Designing a minibinder against a TerB family protein

The target is a TerB family tellurite resistance protein from Sodaliphilus pleomorphus: MIDSNLFNSHEKAVVVSLLIEMANVDDNVAFEELVTTNNIFARLGIDRDTFETGRALDTKYAIEAVKAMTDEQKIVLGKLLVEVIDADDKVTHAELALLNHICRQSGIDVILNKKEEKSPTEKSEKTRK

The starting binder has 89 residues: QKILIKIAMIKAVIKFKKYLKNILDKGGGGDAIFLAFFVNFNEFVDVVKNLKVSPGEAKRAIKSLIKEFKKEFKSFVRERRRRRRRRRR

The predicted pose of the binder on its target:
Amino acid sequence: MIDSNLFNSHEKAVVVSLLIEMANVDDNVAFEELVTTNNIFARLGIDRDTFETGRALDTKYAIEAVKAMTDEQKIVLGKLLVEVIDADDKVTHAELALLNHICRQSGIDVILNKKEEKSPTEKSEKTRK
Amino acid sequence: QKILIKIAMIKAVIKFKKYLKNILDKGGGGDAIFLAFFVNFNEFVDVVKNLKVSPGEAKRAIKSLIKEFKKEFKSFVRERRRRRRRRRR
């Protein structure tokens, strides 16, 4: 469940930057991505000032900022990124490449793999879900 | 009131169309498209919230706005593709 207080104001701007970059990766924004992304902004309590700040953030800086986020924040952000690219049931190669880049560089992929319980390392701990 | 919602919807659609026309005229990427949607959609939602209508009426109004925004967006995409093809020829 997304709480509008999960991210502080600066972290919300980081989320804006990354979601817009994801949706704009191939310069062809689907209408469903606009609706989905805006719904995410509403769920996070993003006001116009935070939106404008996030729009202006450098993507490389935004990715670096995710490294400092908590495991919970990283999990939520990973789910939000997927929600945007899956909005129209069509995922492009460019979207997948950018998603993988963001997740690898920020450490999101490490946290998501632990939650999926698909890692061979976790099999020794028995069933988890 | 229903009349106030209709007025707000007409204003939001006209403004959204105007933002999209500006993108067509000046050029702009997805960043500008997201701004056009964010500003105009959320302005409408704020108006509906301030009118204190029933949850069902608010949901119906927002759904109607989304349908109108989708029509304008499809027209925008078609026009942008036509202008891009014309430039290539």

The site is mostly helical. The binder's second helix lies across a hydrophobic stretch of the target that includes I20, L34, F41 and F51, bordered by R48 and R55, while its third helix covers target F31. All structures and changes in binding here come from computation, and none has been checked by experiment. Each round is compared with the best design so far, called the reference, and substitutions always name binder residues.

Would an F37->Y variant be preferred over the starting design? Yes, it is predicted to bind better, and it becomes the reference. Tyrosine keeps phenylalanine's place against target F31, L34, V35 and N38, while binder N42 loses its hydrogen bond to N38. The added hydroxyl may suit this partly polar edge, but the contacts do not explain the gain.

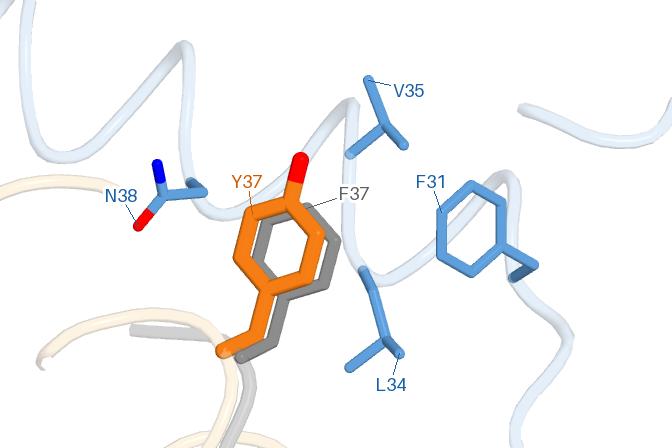
F37->Y beside target F31, L34, V35 and N38, with the old side chain in gray, the new in orange and the target's residues in blue. Only one of the repeated predictions is pictured each time, with dashes for its possible hydrogen bonds; the description keeps to bonds found in a majority of the models.

Does Y37->Q help or hurt? It hurts predicted binding badly, and no reliable bound arrangement emerges. Glutamine is polar and flexible, and probably cannot replace the broad ring lying against target F31, L34 and V35.

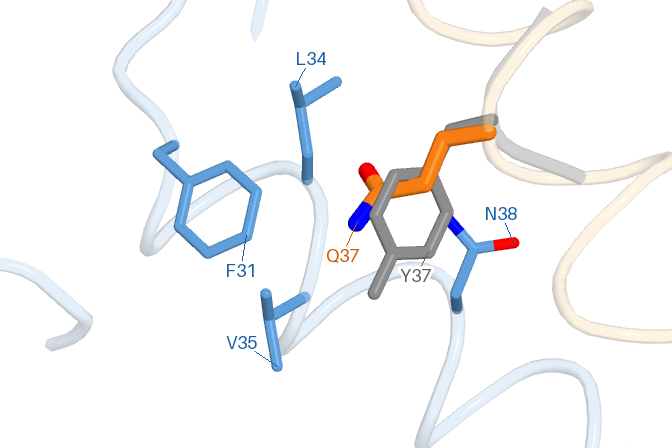
Y37->Q with target F31, L34, V35 and N38.

Imagine changing only F73->L. How would affinity compare? It is predicted to be far lower, with no dependable placement on the target. F73 reaches from the third helix to target F31 and L34. Leucine is also hydrophobic, so ring size or shape seems to matter.

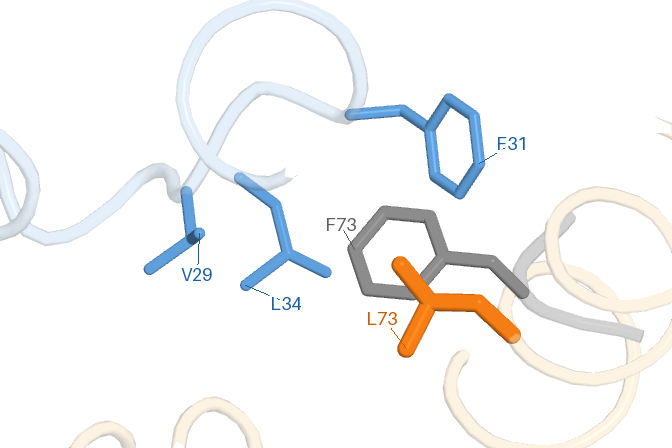
F73->L with target V29, F31 and L34.

Is F34->M likely to strengthen binding? Yes, the prediction improves, and methionine is carried forward. It keeps target I20, A23, L34 and T37, and trades V29 for F41. Nearby, binder L35 shifts from target R55 to E52. A flexible hydrophobic chain may fit this hollow better than a rigid ring.

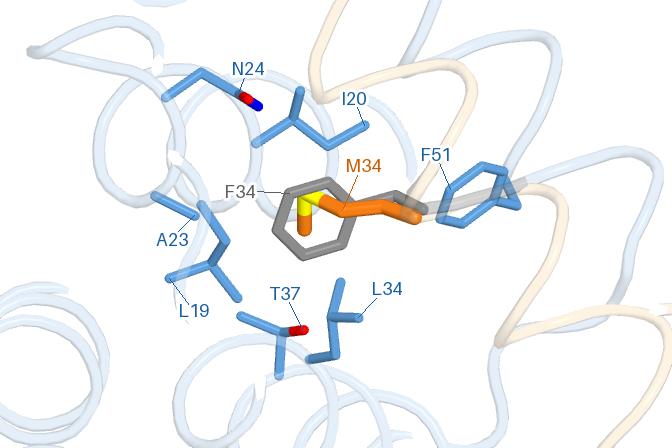
F34->M among target L19, I20, A23, N24, L34, T37 and F51.

What does V39->D do to affinity? It has no discernible computed effect, so valine stays. Aspartate keeps the contact with target R48 and adds a salt bridge, while binder L35 loses target E52. The cost of stripping water from the charges may offset their attraction.

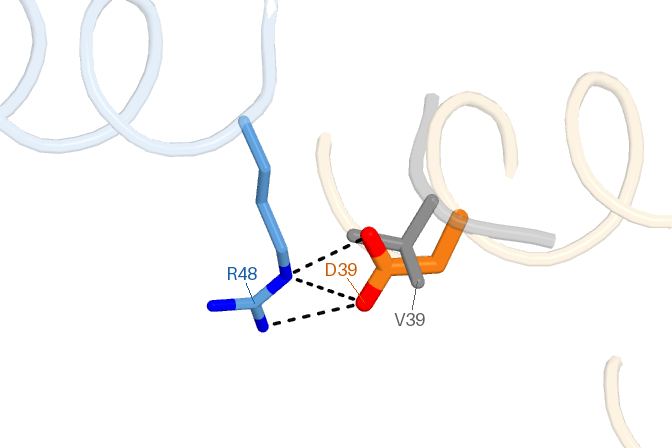
V39->D next to target R48.

Would L35->I be preferred for engaging the target? No, the reference is predicted to bind far better. Isoleucine still meets target F51 but swaps E52 for R55. Meanwhile binder M34 loses target F41, and binder F38 loses target I46 and D47. Branching close to the backbone may disturb how these neighbors sit.

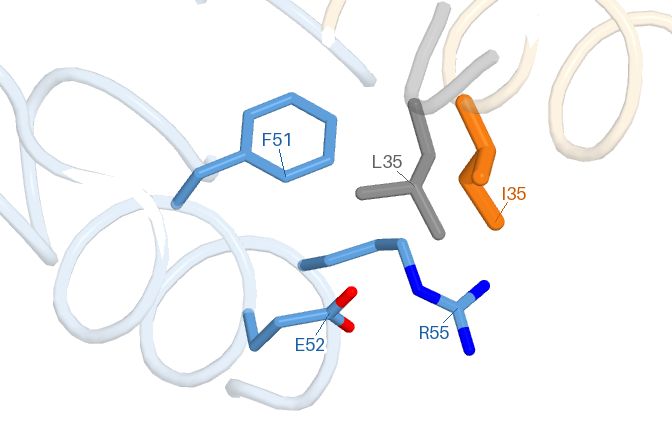
L35->I with target F51, E52 and R55.

Does F73->N help or hurt? It sharply hurts modelled binding, leaving the complex uncertain. Small, polar asparagine is a poor match for target F31 and L34. Together with the leucine result, this suggests a need for a large hydrophobic ring.

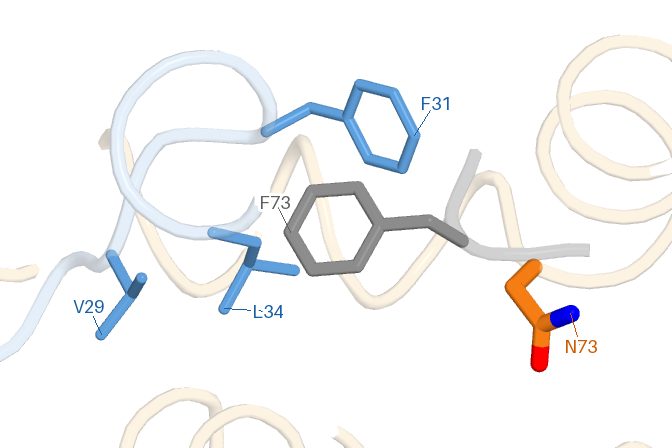
F73->N, laid onto the earlier design's pose, with target V29, F31 and L34.

Suppose the only difference is G30->A. How does affinity compare? It is predicted to be roughly unchanged, and glycine stays. A backbone hydrogen bond to target N24 gives way to simple contact with that residue, and binder M34 gains target F51. There appears to be room for a methyl group but little reward.

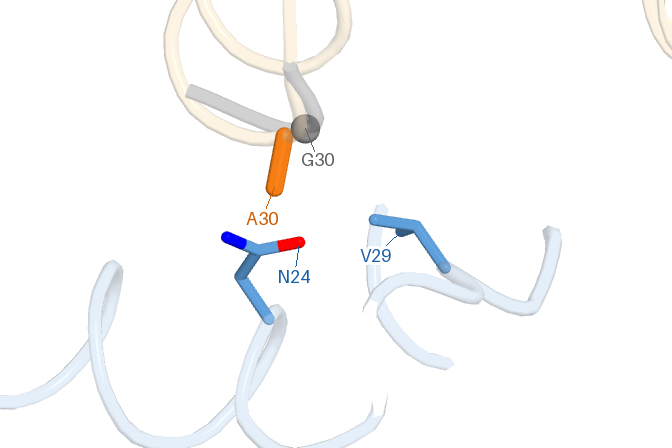
G30->A near target N24 and V29.

Are G30->N, N42->E, F69->Y and F73->M together likely to strengthen binding? No, they are predicted to weaken it greatly. Binder N30 gives up target N24, touches V29 and hydrogen bonds to the backbone of D26 and D27. Binder E42 grazes target A42 instead of N38, while binder Y69 and M73 keep their predecessors' contacts. Losing the ring at 73 is a plausible cause, but no substitution is isolated here.

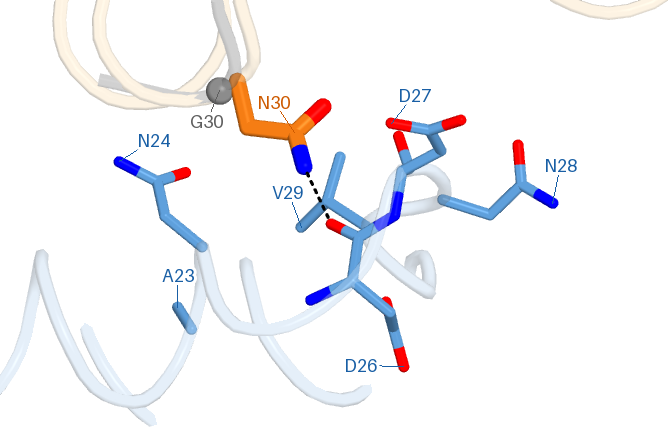
G30->N with target A23, N24, D26, D27, N28 and V29.

What effect does V39->I have? None is discernible in the prediction, and the reference stands. Isoleucine rests against target R48 as valine does, and binder M34 loses target F41. Position 39 seems tolerant of both charge and slight extra bulk.

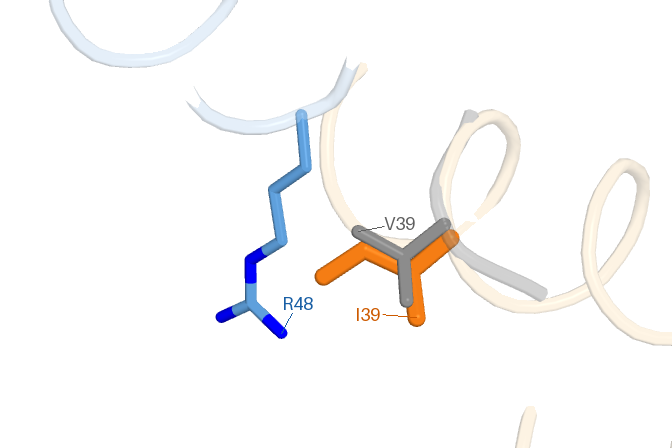
V39->I next to target R48.

Would F38->V be preferred? No, the reference has the better predicted binding. Phenylalanine spans target F41, I46, D47, R48 and F51. Valine keeps F41 and F51 and picks up N38, but seems too short to reach the rest. Binder M34 also loses target A23 and F41, though it gains F51.

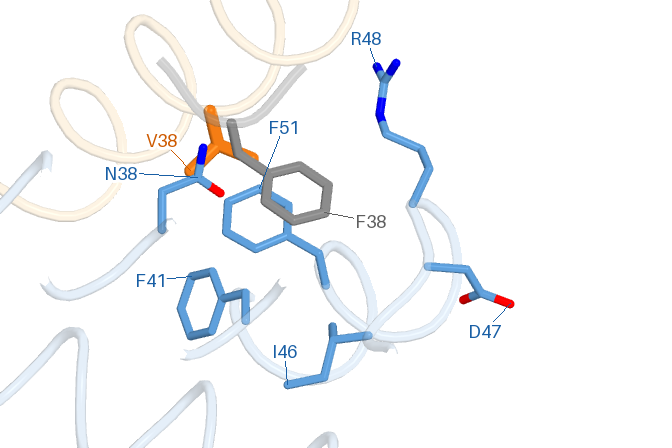
F38->V among target N38, F41, I46, D47, R48 and F51.

Does M34->A help or hurt? It hurts, with a large drop in predicted binding. Alanine retains only target I20, giving up A23, L34, T37 and F41. It probably leaves empty the hollow that both methionine and phenylalanine can occupy.

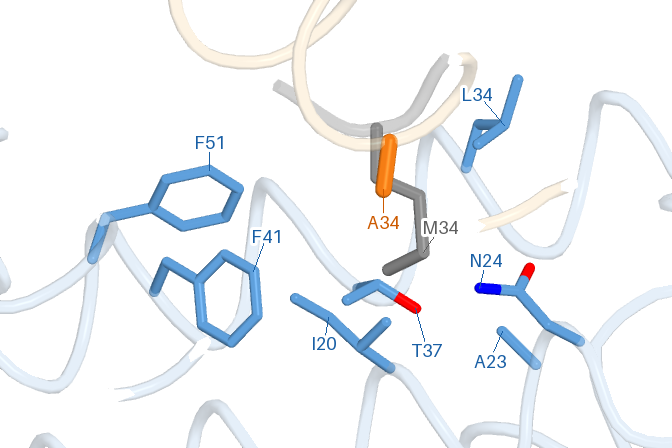
M34->A among target I20, A23, N24, L34, T37, F41 and F51.

Picture the reference with only I66->P. How would affinity compare? It is expected to be much lower, and no convincing complex forms in the model. I66 lies against target F31. Proline lacks the backbone hydrogen a helix needs, so it may distort the third helix as well as remove that contact.

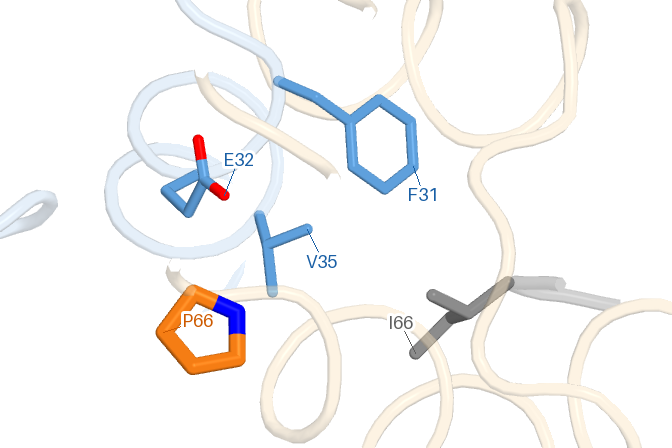
I66->P, laid onto the earlier design's pose, with target F31, E32 and V35.

Are A32->D, V39->D, A58->Q and R89->Q together likely to strengthen binding? Yes, predicted binding improves, and all four enter the reference. Where alanine only brushes target R55, binder D32 forms a salt bridge, and binder D39 forms another with target R48. Positions 58 and 89 have no lasting target contact before or after. Charge pairing is a reasonable explanation, but V39->D alone was neutral, and no single substitution can take the credit.

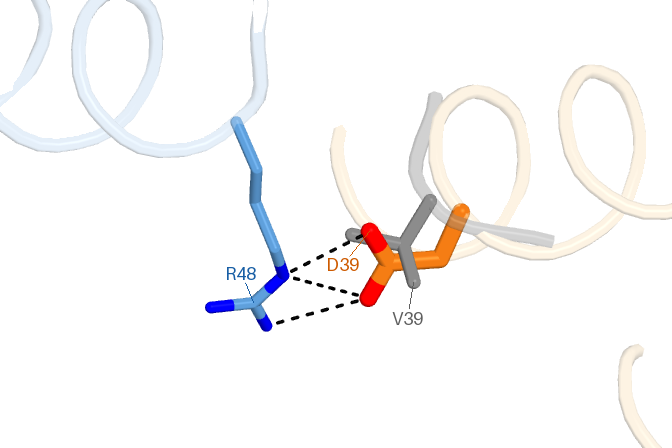
V39->D next to target R48.

How do L35->V, Y37->M, F69->M and K70->R together affect affinity? Computed affinity falls steeply. Binder V35 keeps target F51 but trades R48 for R55, and binder M37 loses target N38. Binder M69 and R70 still touch target F31, but the salt bridges from binder 70 to target E32 and from binder D32 to target R55 disappear. The loss of rings and the branching at 35 echo earlier rounds, though their shares cannot be separated.

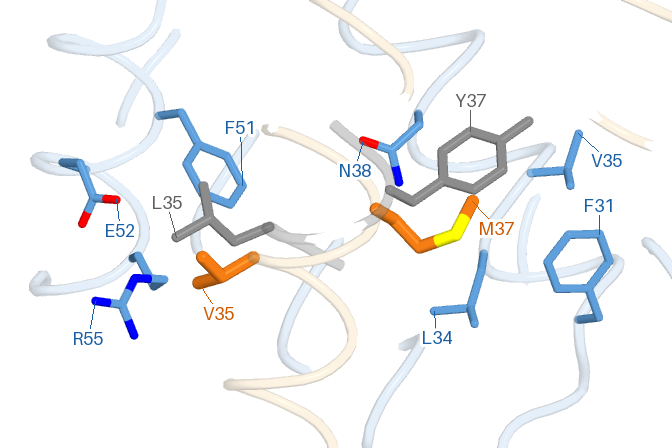
Y37->M and L35->V with target F31, L34, V35, N38, F51, E52 and R55.

Would a variant with L4->K, G30->V, D31->A and V47->D be preferred? No, neither it nor the reference is predicted to bind better, so the reference stays. Binder V30 settles against target A23, N24 and V29, while binder A31 loses the salt bridge to target R55 and touches I20 instead. Positions 4 and 47 make no steady target contact either way. Gains and losses may cancel.

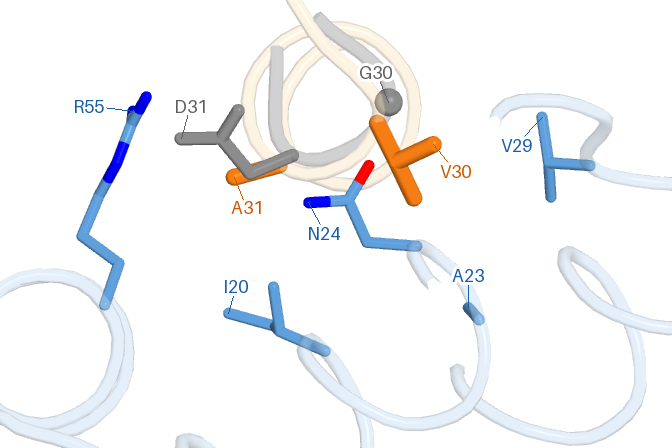
D31->A and G30->V with target I20, A23, N24, V29 and R55.

The best design carries A32->D, F34->M, F37->Y, V39->D, A58->Q and R89->Q. It has a confidently modelled interface and is predicted to bind far better than the start: QKILIKIAMIKAVIKFKKYLKNILDKGGGGDDIMLAYFDNFNEFVDVVKNLKVSPGEQKRAIKSLIKEFKKEFKSFVRERRRRRRRRRQ

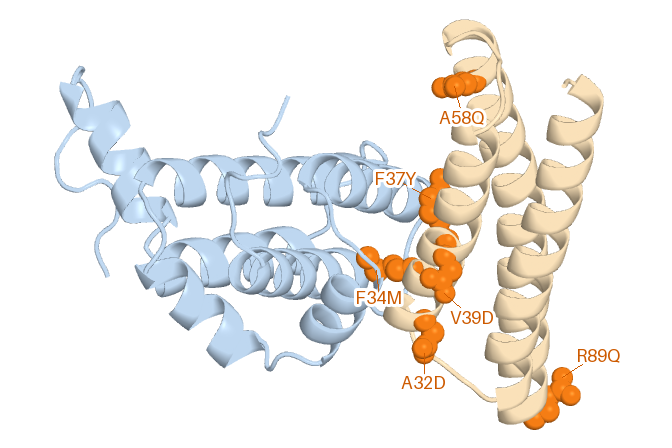
The final complex, with the target in pale blue, the binder in pale orange and the side chains that differ from the start as orange spheres.

For this target, the predictions favor a hydrophobic core built on binder positions 34, 35, 37 and 38. They prefer methionine at 34 for the hollow around target I20, L34 and F41, and leucine at 35 against target F51. At 37 they favor a ring, preferably tyrosine, beside target F31 and V35, and at 38 a phenylalanine that reaches target I46 and R48. They also favor an unbroken third helix, with I66, F69, K70 and F73 gathered around target F31. Acidic residues facing target R48 and R55 are compatible and may help in combination, while positions 30 and 39 allow some variety. The changes to avoid are shrinking 34 or 38, branching 35 near the backbone, removing the rings at 37 or 73, and placing proline at 66.